The target is the flagellar secretion chaperone FliS from Clostridia: MNNSYRAYMQSQVMTAPKEKLVIMMYDGILRFARGAKEACLRNDIEEANRNLIKAQSIVGELMGSLNFEAGDIAKSLFLLYDYMHRRLIEANVKKDPEIIEEVCGMAAELKEAWQQSLKALKEAPTEADAGG

The starting nanobody, numbered sequentially along its chain: QVQLVESGGGLVQVGGSLRLSCVVSGSIKLLLRMGWYRQAPGKRREMVADIFFTGNTEYAGSVKGRFTISRDNAKKTSYLQMNNVKPEDTGVYYCRLLNLQEYWGQGTQVTVSS

Predicted structure:
């Protein structure tokens, strides 16, 4: 476990709600995957490797935190996260920026969908008895 | 706005074949799990087939070996190839998209005649 990943997770877990944590994990995947794509394009193999390993670790954490008792969606997310994880490994072996961009697209769309769900929840009517 | 539009339903003879299509419209691009469900008169809606973004498929036991689900991600379309149809395959067939939110089509009638 490197210091960047641990510090990122520790700083967010202590203060963030669960849904905000998931968005921060997608942001982490995007940051590290984009960093890896930039490194691949400039042929910086060591930087590409470091960033791809960090992105892989975050995807693995998402897979490990799925609650399969929450319904059908957990299976769909597990298969998608497993796919993303395998693609990031292949991207690292091949140093292939197009594979990295594929995963970035998936992470960005998942982040947007999650943010839209949170926005809808905040805009829902609340109970009139807010004293509870 | 996400909409699912089924097509290809109709009348088919026992033992025949029919191909259903479902097109997903709107800005959504990542289609995690597409599926086909059906409802016969007086019965509950039941799963027929599912296909995941990765290409993995699942089938109801009653259709395995006869029906094939496939998808074209570029066209945002799923297909249900129905072969060797039986009278019990009669019903309204619904396209389903399961992402973080669930979406359903309006349904298309399939009638298997003897």
């Amino acid at each position: 476990m490197n210091n960047s990943y641990r510090a990122y997770m520790q700083s967010q877990v202590m203060t963030a709600p669960k849904e905000k944590l998931v968005i921060m994990m997608y942001d982490g995947i995007l940051r590290f995957a984009r960093g890896a794509k930039e490194a691949c394009l400039r042929n910086d193999i060591e930087e590409a490797n470091r960033n791809l390993i960090k992105a892989q670790s975050i995807v693995g954490e998402l897979m490990g935190s799925l609650n399969f008792e929450a319904g059908d969606i957990a299976k769909s997310l597990f298969l998608l996260y497993d796919y993303m994880h395998r693609r990031l490994i292949e991207a690292n072996v091949k140093k292939d920026p197009e594979i990295i961009e594929e995963v970035c697209g998936m992470a960005a769309e998942l982040k947007e969908a999650w943010q839209q769900s949170l926005k809808a929840l905040k805009e829902a009517p609340t109970e009139a008895d807010a004293g509870g | 706005q996400v909409q699912l539009v089924e097509s290809g339903g109709g009348l088919v003879q026992v033992g025949g074949s029919l191909r259903l299509s479902c097109v997903v419209s709107g800005s959504i691009k990542l289609l995690l799990r597409m599926g086909w469900y059906r409802q016969a008169p007086g019965k509950r809606r039941e799963m027929v087939a599912d296909i995941f973004f990765t290409g993995n498929t699942e089938y109801a036991g009653s259709v395995k070996g006869r029906f094939t689900i496939s998808r074209d991600n570029a066209k945002k379309t799923s297909y249900l190839q129905m072969n060797n149809v039986k009278p019990e395959d009669t019903g309204v067939y619904y396209c389903r998209l399961l992402n973080l939110q669930e979406y359903w089509g309006q349904g298309t009638q399939v009638t298997v005649s003897s």

All structures here were computed, and every statement about binding is a prediction drawn from a modeled interface rather than a measurement.

The first step was Leu100→Phe in the binder's CDR3, where the leucine lay against the target's Ala113 and Trp114. The variant was predicted to bind more avidly and became the parent. Phenylalanine kept both contacts and reached the target's Leu77, probably filling a hydrophobic patch more completely.

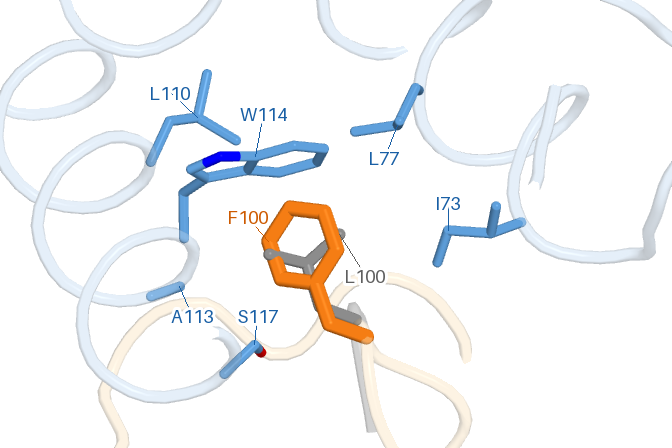
Leu100→Phe, with the old side chain gray, the new one orange, and target residues including Leu77, Ala113 and Trp114 blue. Only one of the repeated predictions is pictured each time, with dashes for its possible hydrogen bonds; the description keeps to bonds found in a majority of the models.

Next came Ile28→Gly in CDR1, at a residue with no consistent target contact. With it, the modeled binder gripped the target better, and it was kept. Glycine only grazed the target's Glu109, Glu112 and Gln116, while binder Leu32 gained contact with target Leu77, so the loop may have settled differently.

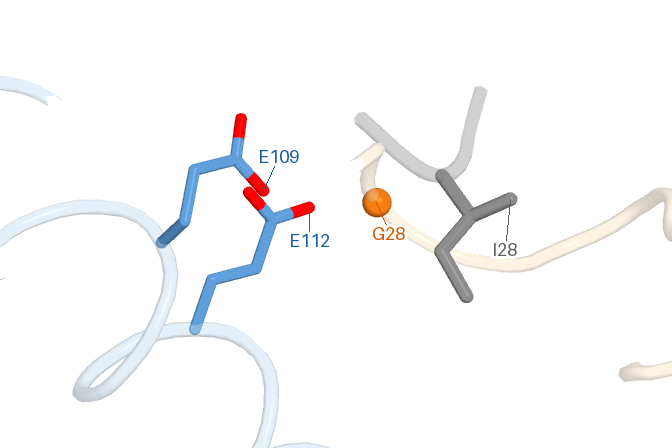
Ile28→Gly beside the target's Glu109 and Glu112.

Leu30→Phe/Leu98→Ile changed a CDR1 leucine resting on the target's Leu80, Glu109 and Leu110, and a CDR3 leucine on its Asp72 and Ile73. Bearing both, the binder was predicted to bind far less strongly, so the parent stayed. It could not be placed reliably on the target, leaving no contacts to explain the loss.

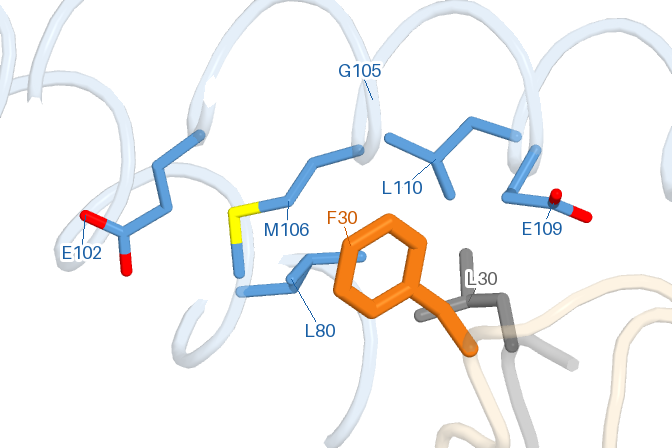
Leu30→Phe near the target's Leu80, Glu109 and Leu110.

Ser27→Arg/Leu30→Tyr replaced that same CDR1 leucine and a serine that brushed the target's Gln116. Predicted binding was impaired, and the pair was dropped. Arginine formed a salt bridge with target Glu112, but tyrosine lay on the target's Gly105, Met106 and Glu109, away from Leu80 and Leu110. Leaving those leucines may have outweighed the new charge pair.

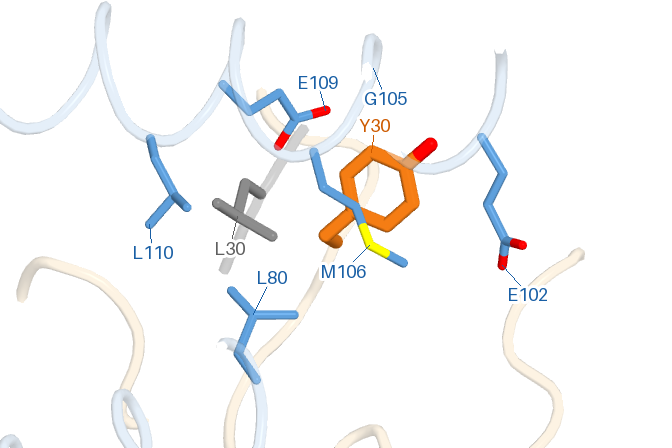
Leu30→Tyr among the target's Leu80, Gly105, Met106, Glu109 and Leu110.

Leu98→Ile/Phe100→Ile altered the leucine on the target's Asp72 and Ile73, and the ring now touching its Leu77, Leu110, Ala113, Trp114 and Ser117. In the model, this binder held the target less firmly and was set aside. Ile98 hardly reached its partners, and Ile100 kept only Ala113 and Trp114, suggesting that the β-branched side chains lacked the reach.

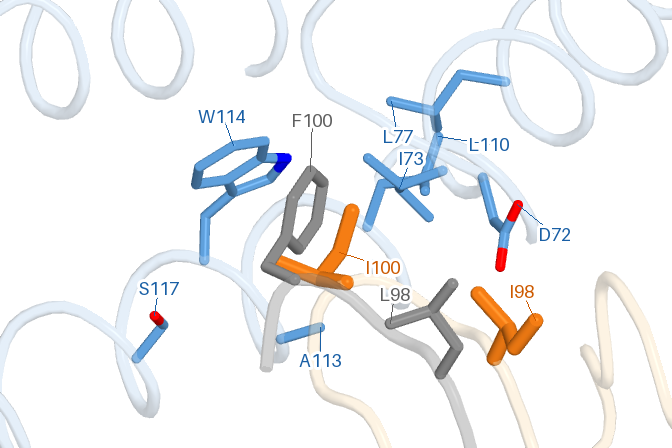
Leu98→Ile/Phe100→Ile with the target's Asp72, Ile73, Ala113 and Trp114.

In CDR2, Phe52→His/Phe53→Leu replaced one ring on the target's Lys75, Ser76 and Leu79 and another on its Leu80 and Met106. The pair appeared beneficial to predicted binding and was carried forward. Histidine hydrogen-bonded to the target's Ser76 backbone and touched Ser76, Leu79 and Leu80, while leucine kept Leu80. A ring able to both pack and hydrogen-bond may suit this partly polar spot, even though binder Glu58 lost its salt bridge to target Lys75.

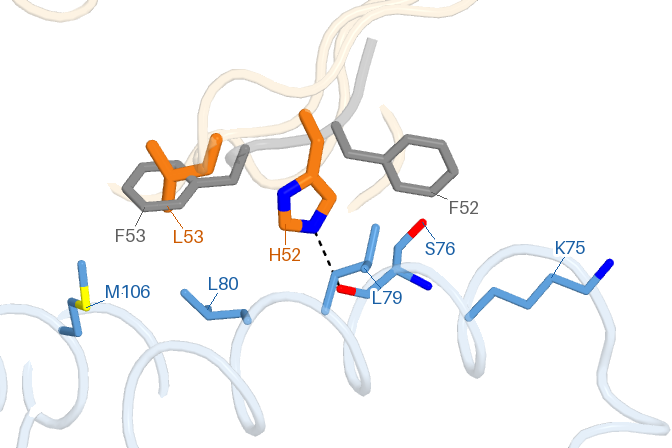
Phe52→His/Phe53→Leu against the target's Ser76, Leu79 and Leu80.

Lys29→Ala shortened a CDR1 residue that leaned on the target's Glu109. This binder was expected to bind far less avidly than the parent and was not kept. Alanine still touched Glu109, but binder His52 lost its hydrogen bond and binder Leu30 lost target Ala113. A shifted pose, or less positive charge beside the glutamate, could be responsible.

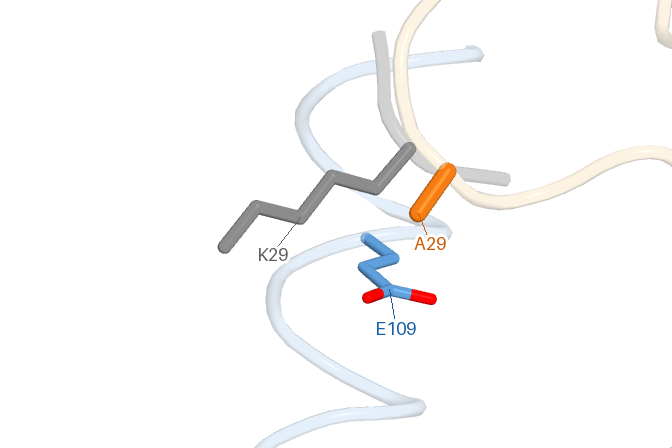
Lys29→Ala next to the target's Glu109.

Asn99→Phe enlarged a CDR3 residue that only skimmed the target's Ile73 and Ala113. The computed grip was far worse, and the parent remained. No dependable pose emerged, so the cause is unclear.

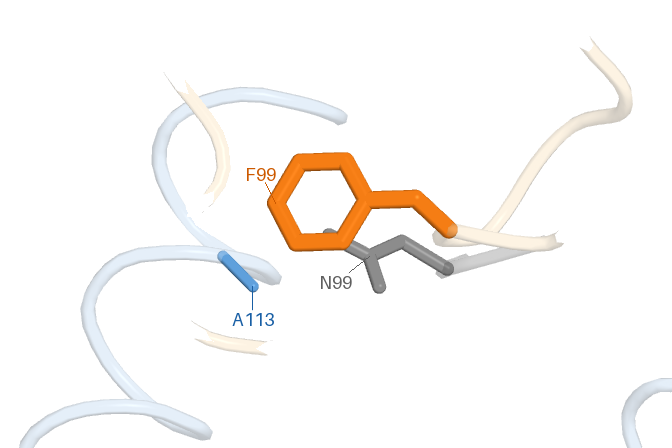
Asn99→Phe near the target's Ala113.

In Arg33→Leu/Thr54→Val, the CDR1 arginine had made a salt bridge to the target's Asp72 and a hydrogen bond to its Ser76, and the CDR2 threonine had touched its Leu80 and Tyr83. With both changes, the binder was predicted to bind more strongly and became the parent. Leucine still rested on Asp72, and valine added target Leu79. Trading a hydroxyl for a methyl plausibly suits that greasy surface, though neither change was tried alone.

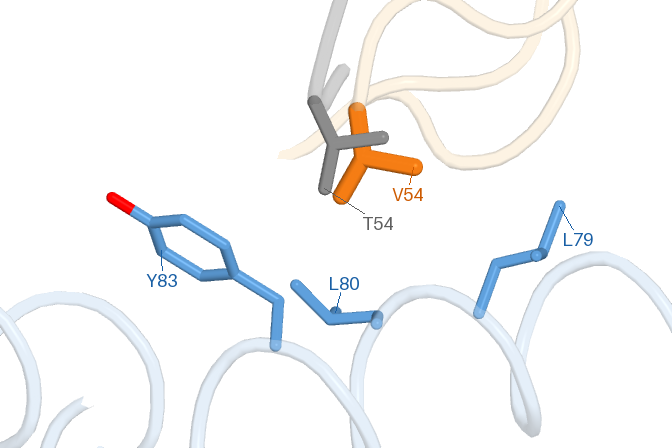
Thr54→Val facing the target's Leu79, Leu80 and Tyr83.

Lys29→Ala/Leu30→Phe changed a lysine whose backbone hydrogen-bonded to the target's Glu109, and a leucine then touching its Glu109 and Leu110. In predicted binding the variant was improved, and both changes were kept. Alanine made no steady contact, while phenylalanine spanned the target's Leu80, Glu109, Leu110 and Ala113. Each change had featured in a large loss earlier, so their effects apparently depend on each other or on the surrounding sequence.

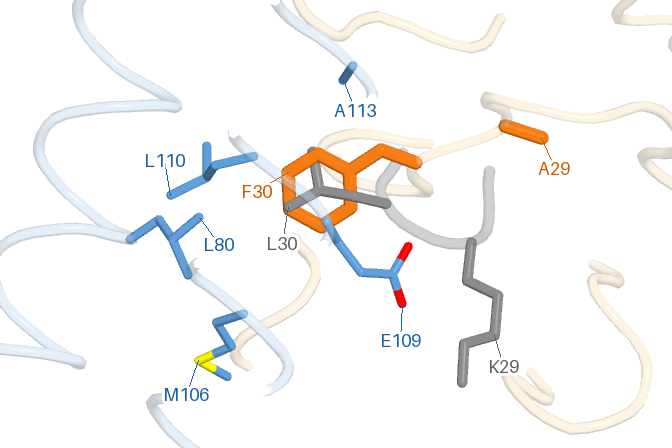
Lys29→Ala/Leu30→Phe with the target's Leu80, Glu109, Leu110 and Ala113.

Val54→Tyr/Phe100→Asn replaced the valine on the target's Leu79, Leu80 and Tyr83, and the ring on its Leu77, Leu110, Ala113 and Trp114. The modeled binder held the target far less firmly and was discarded. Its placement was uncertain, so crowding at position 54 and a polar amide in a hydrophobic patch are only possible explanations.

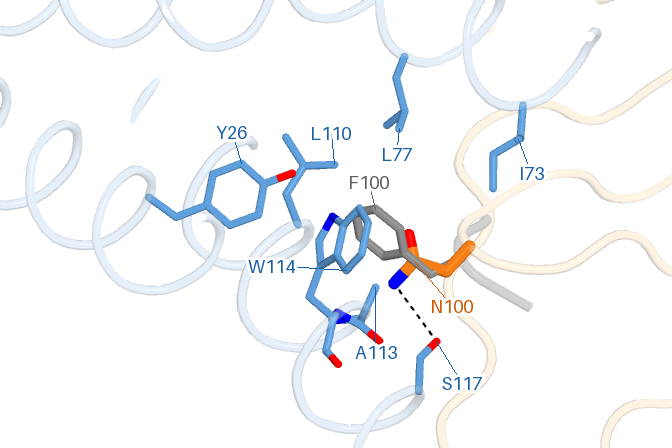
Phe100→Asn among the target's Leu77, Leu110, Ala113 and Trp114.

Asn56→Asp/Leu98→Tyr changed a CDR2 residue on the target's Leu79 and the leucine on its Asp72 and Ile73. The pair appeared strongly detrimental to predicted binding and was dropped. Tyrosine kept the leucine's partners, but aspartate scarcely met Leu79, and binder Arg96 lost its salt bridge to target Asp72. Either the bulkier ring or the added negative charge may have disturbed this edge.

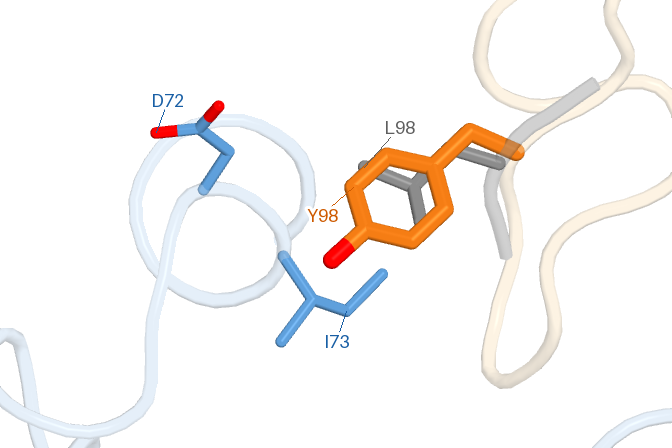
Leu98→Tyr beside the target's Asp72 and Ile73.

Phe30→Lys replaced the ring lying across the target's Leu80, Glu109, Leu110 and Ala113. The binder was expected to bind far less avidly, and the parent stood. Lysine retained only Glu109, which suggests that hydrophobic coverage matters more here than a charge complementary to the glutamate.

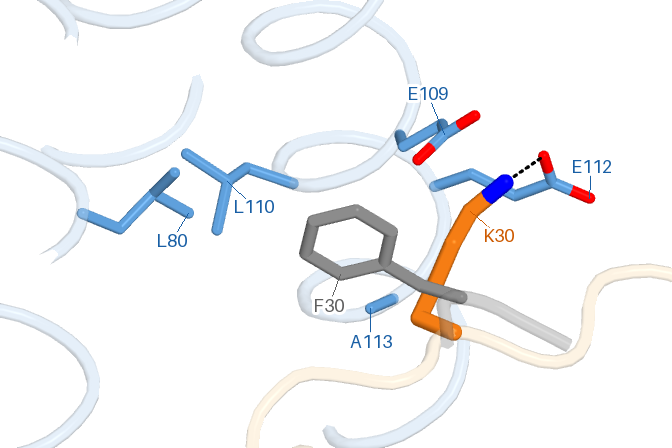
Phe30→Lys with the target's Leu80, Glu109, Leu110 and Ala113.

Leu32→Phe enlarged a CDR1 residue seated on the target's Ser76, Leu77 and Leu80. The predicted grip was far worse, so leucine stayed. The ring kept both target leucines and exchanged Ser76 for Ile73. That hardly explains so large a loss, though the space may be too tight for a ring.

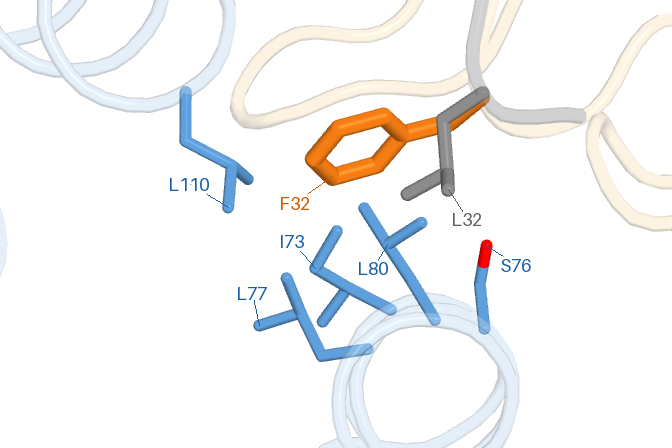
Leu32→Phe against the target's Ile73, Ser76, Leu77 and Leu80.

Val54→Trp changed only the valine on the target's Leu79, Leu80 and Tyr83. Bearing tryptophan, the binder was computed to bind far less strongly and was rejected. There was no trustworthy pose, as with the tyrosine variant, hinting that this position has little room.

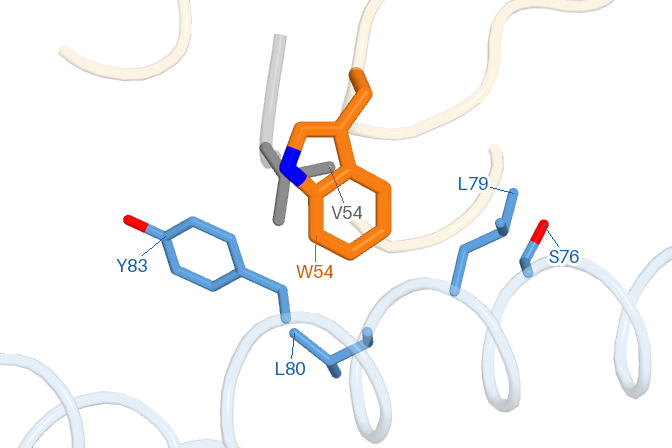
Val54→Trp near the target's Leu79, Leu80 and Tyr83.

Asn56→Leu/Gln101→His altered the asparagine on the target's Leu79 and a CDR3 glutamine on its Ser117. Modeled binding was impaired, and neither change was kept. Both new residues touched the same partners as before, so the contacts offer no explanation.

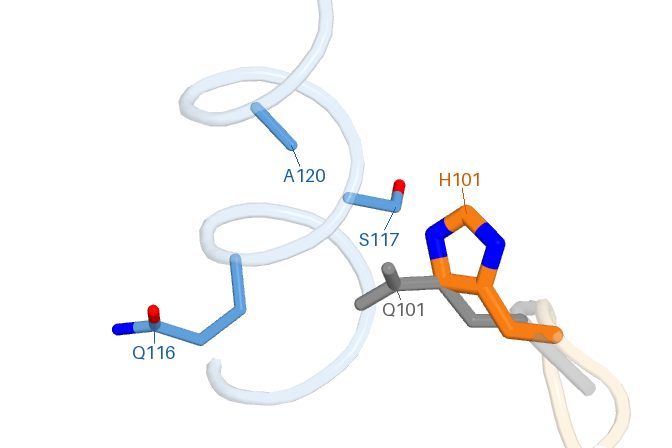
Gln101→His beside the target's Gln116, Ser117 and Ala120.

Phe30→Met/Phe100→Met replaced the ring on the target's Leu80, Glu109, Leu110 and Ala113, and the one on its Leu77, Leu110, Ala113 and Trp114. In the model, the binder held the target far less firmly, and the parent remained. Met30 lost the target's Leu80 and Ala113, and Met100 traded its Leu110 for Ser117. Flexible chains probably cover this surface less well than broad, rigid rings, though the two changes cannot be separated.

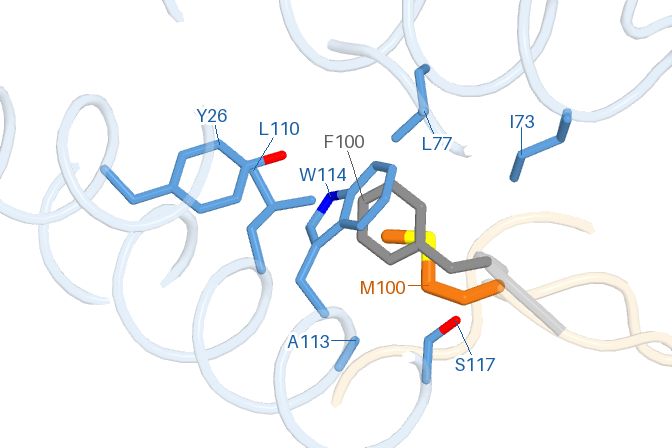
Phe100→Met among the target's Leu77, Leu110, Ala113, Trp114 and Ser117.

The best design overall carried Ile28→Gly/Lys29→Ala/Leu30→Phe/Arg33→Leu/Phe52→His/Phe53→Leu/Thr54→Val/Leu100→Phe and was predicted to bind far better than the start, with a confidently modeled interface: QVQLVESGGGLVQVGGSLRLSCVVSGSGAFLLLMGWYRQAPGKRREMVADIHLVGNTEYAGSVKGRFTISRDNAKKTSYLQMNNVKPEDTGVYYCRLLNFQEYWGQGTQVTVSS

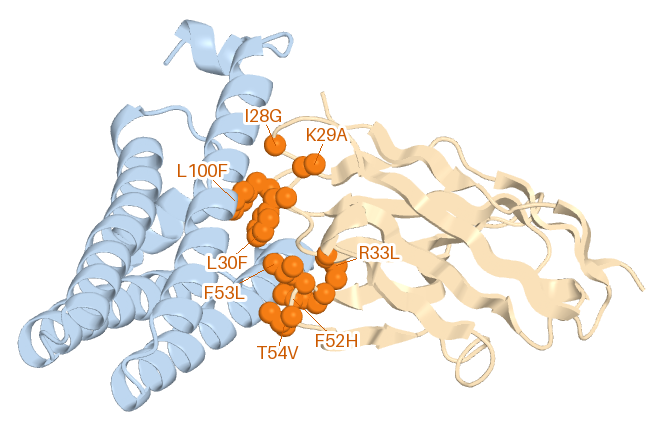
The final complex, with the target pale blue, the binder pale orange and the changed side chains as orange spheres.

Against FliS, the predictions favor well-sized hydrophobic side chains on the helical surface formed by its Leu77, Leu80, Leu110, Ala113 and Trp114. On the binder, that means phenylalanine at 100, phenylalanine at 30 when paired with Ala29, and leucine at 32, with glycine nearby at 28. In CDR2 they favor a compact valine at 54 against the target's Leu79, Leu80 and Tyr83, and a histidine at 52 hydrogen-bonding to its Ser76 backbone, although each arrived with another change. At the edge, they favor keeping binder Leu98 on the target's Asp72 and Ile73, and binder Arg96 paired with that aspartate. They disfavor aromatic rings at 32, 54 and 99, lysine at 30, and combinations that give up the ring at 100.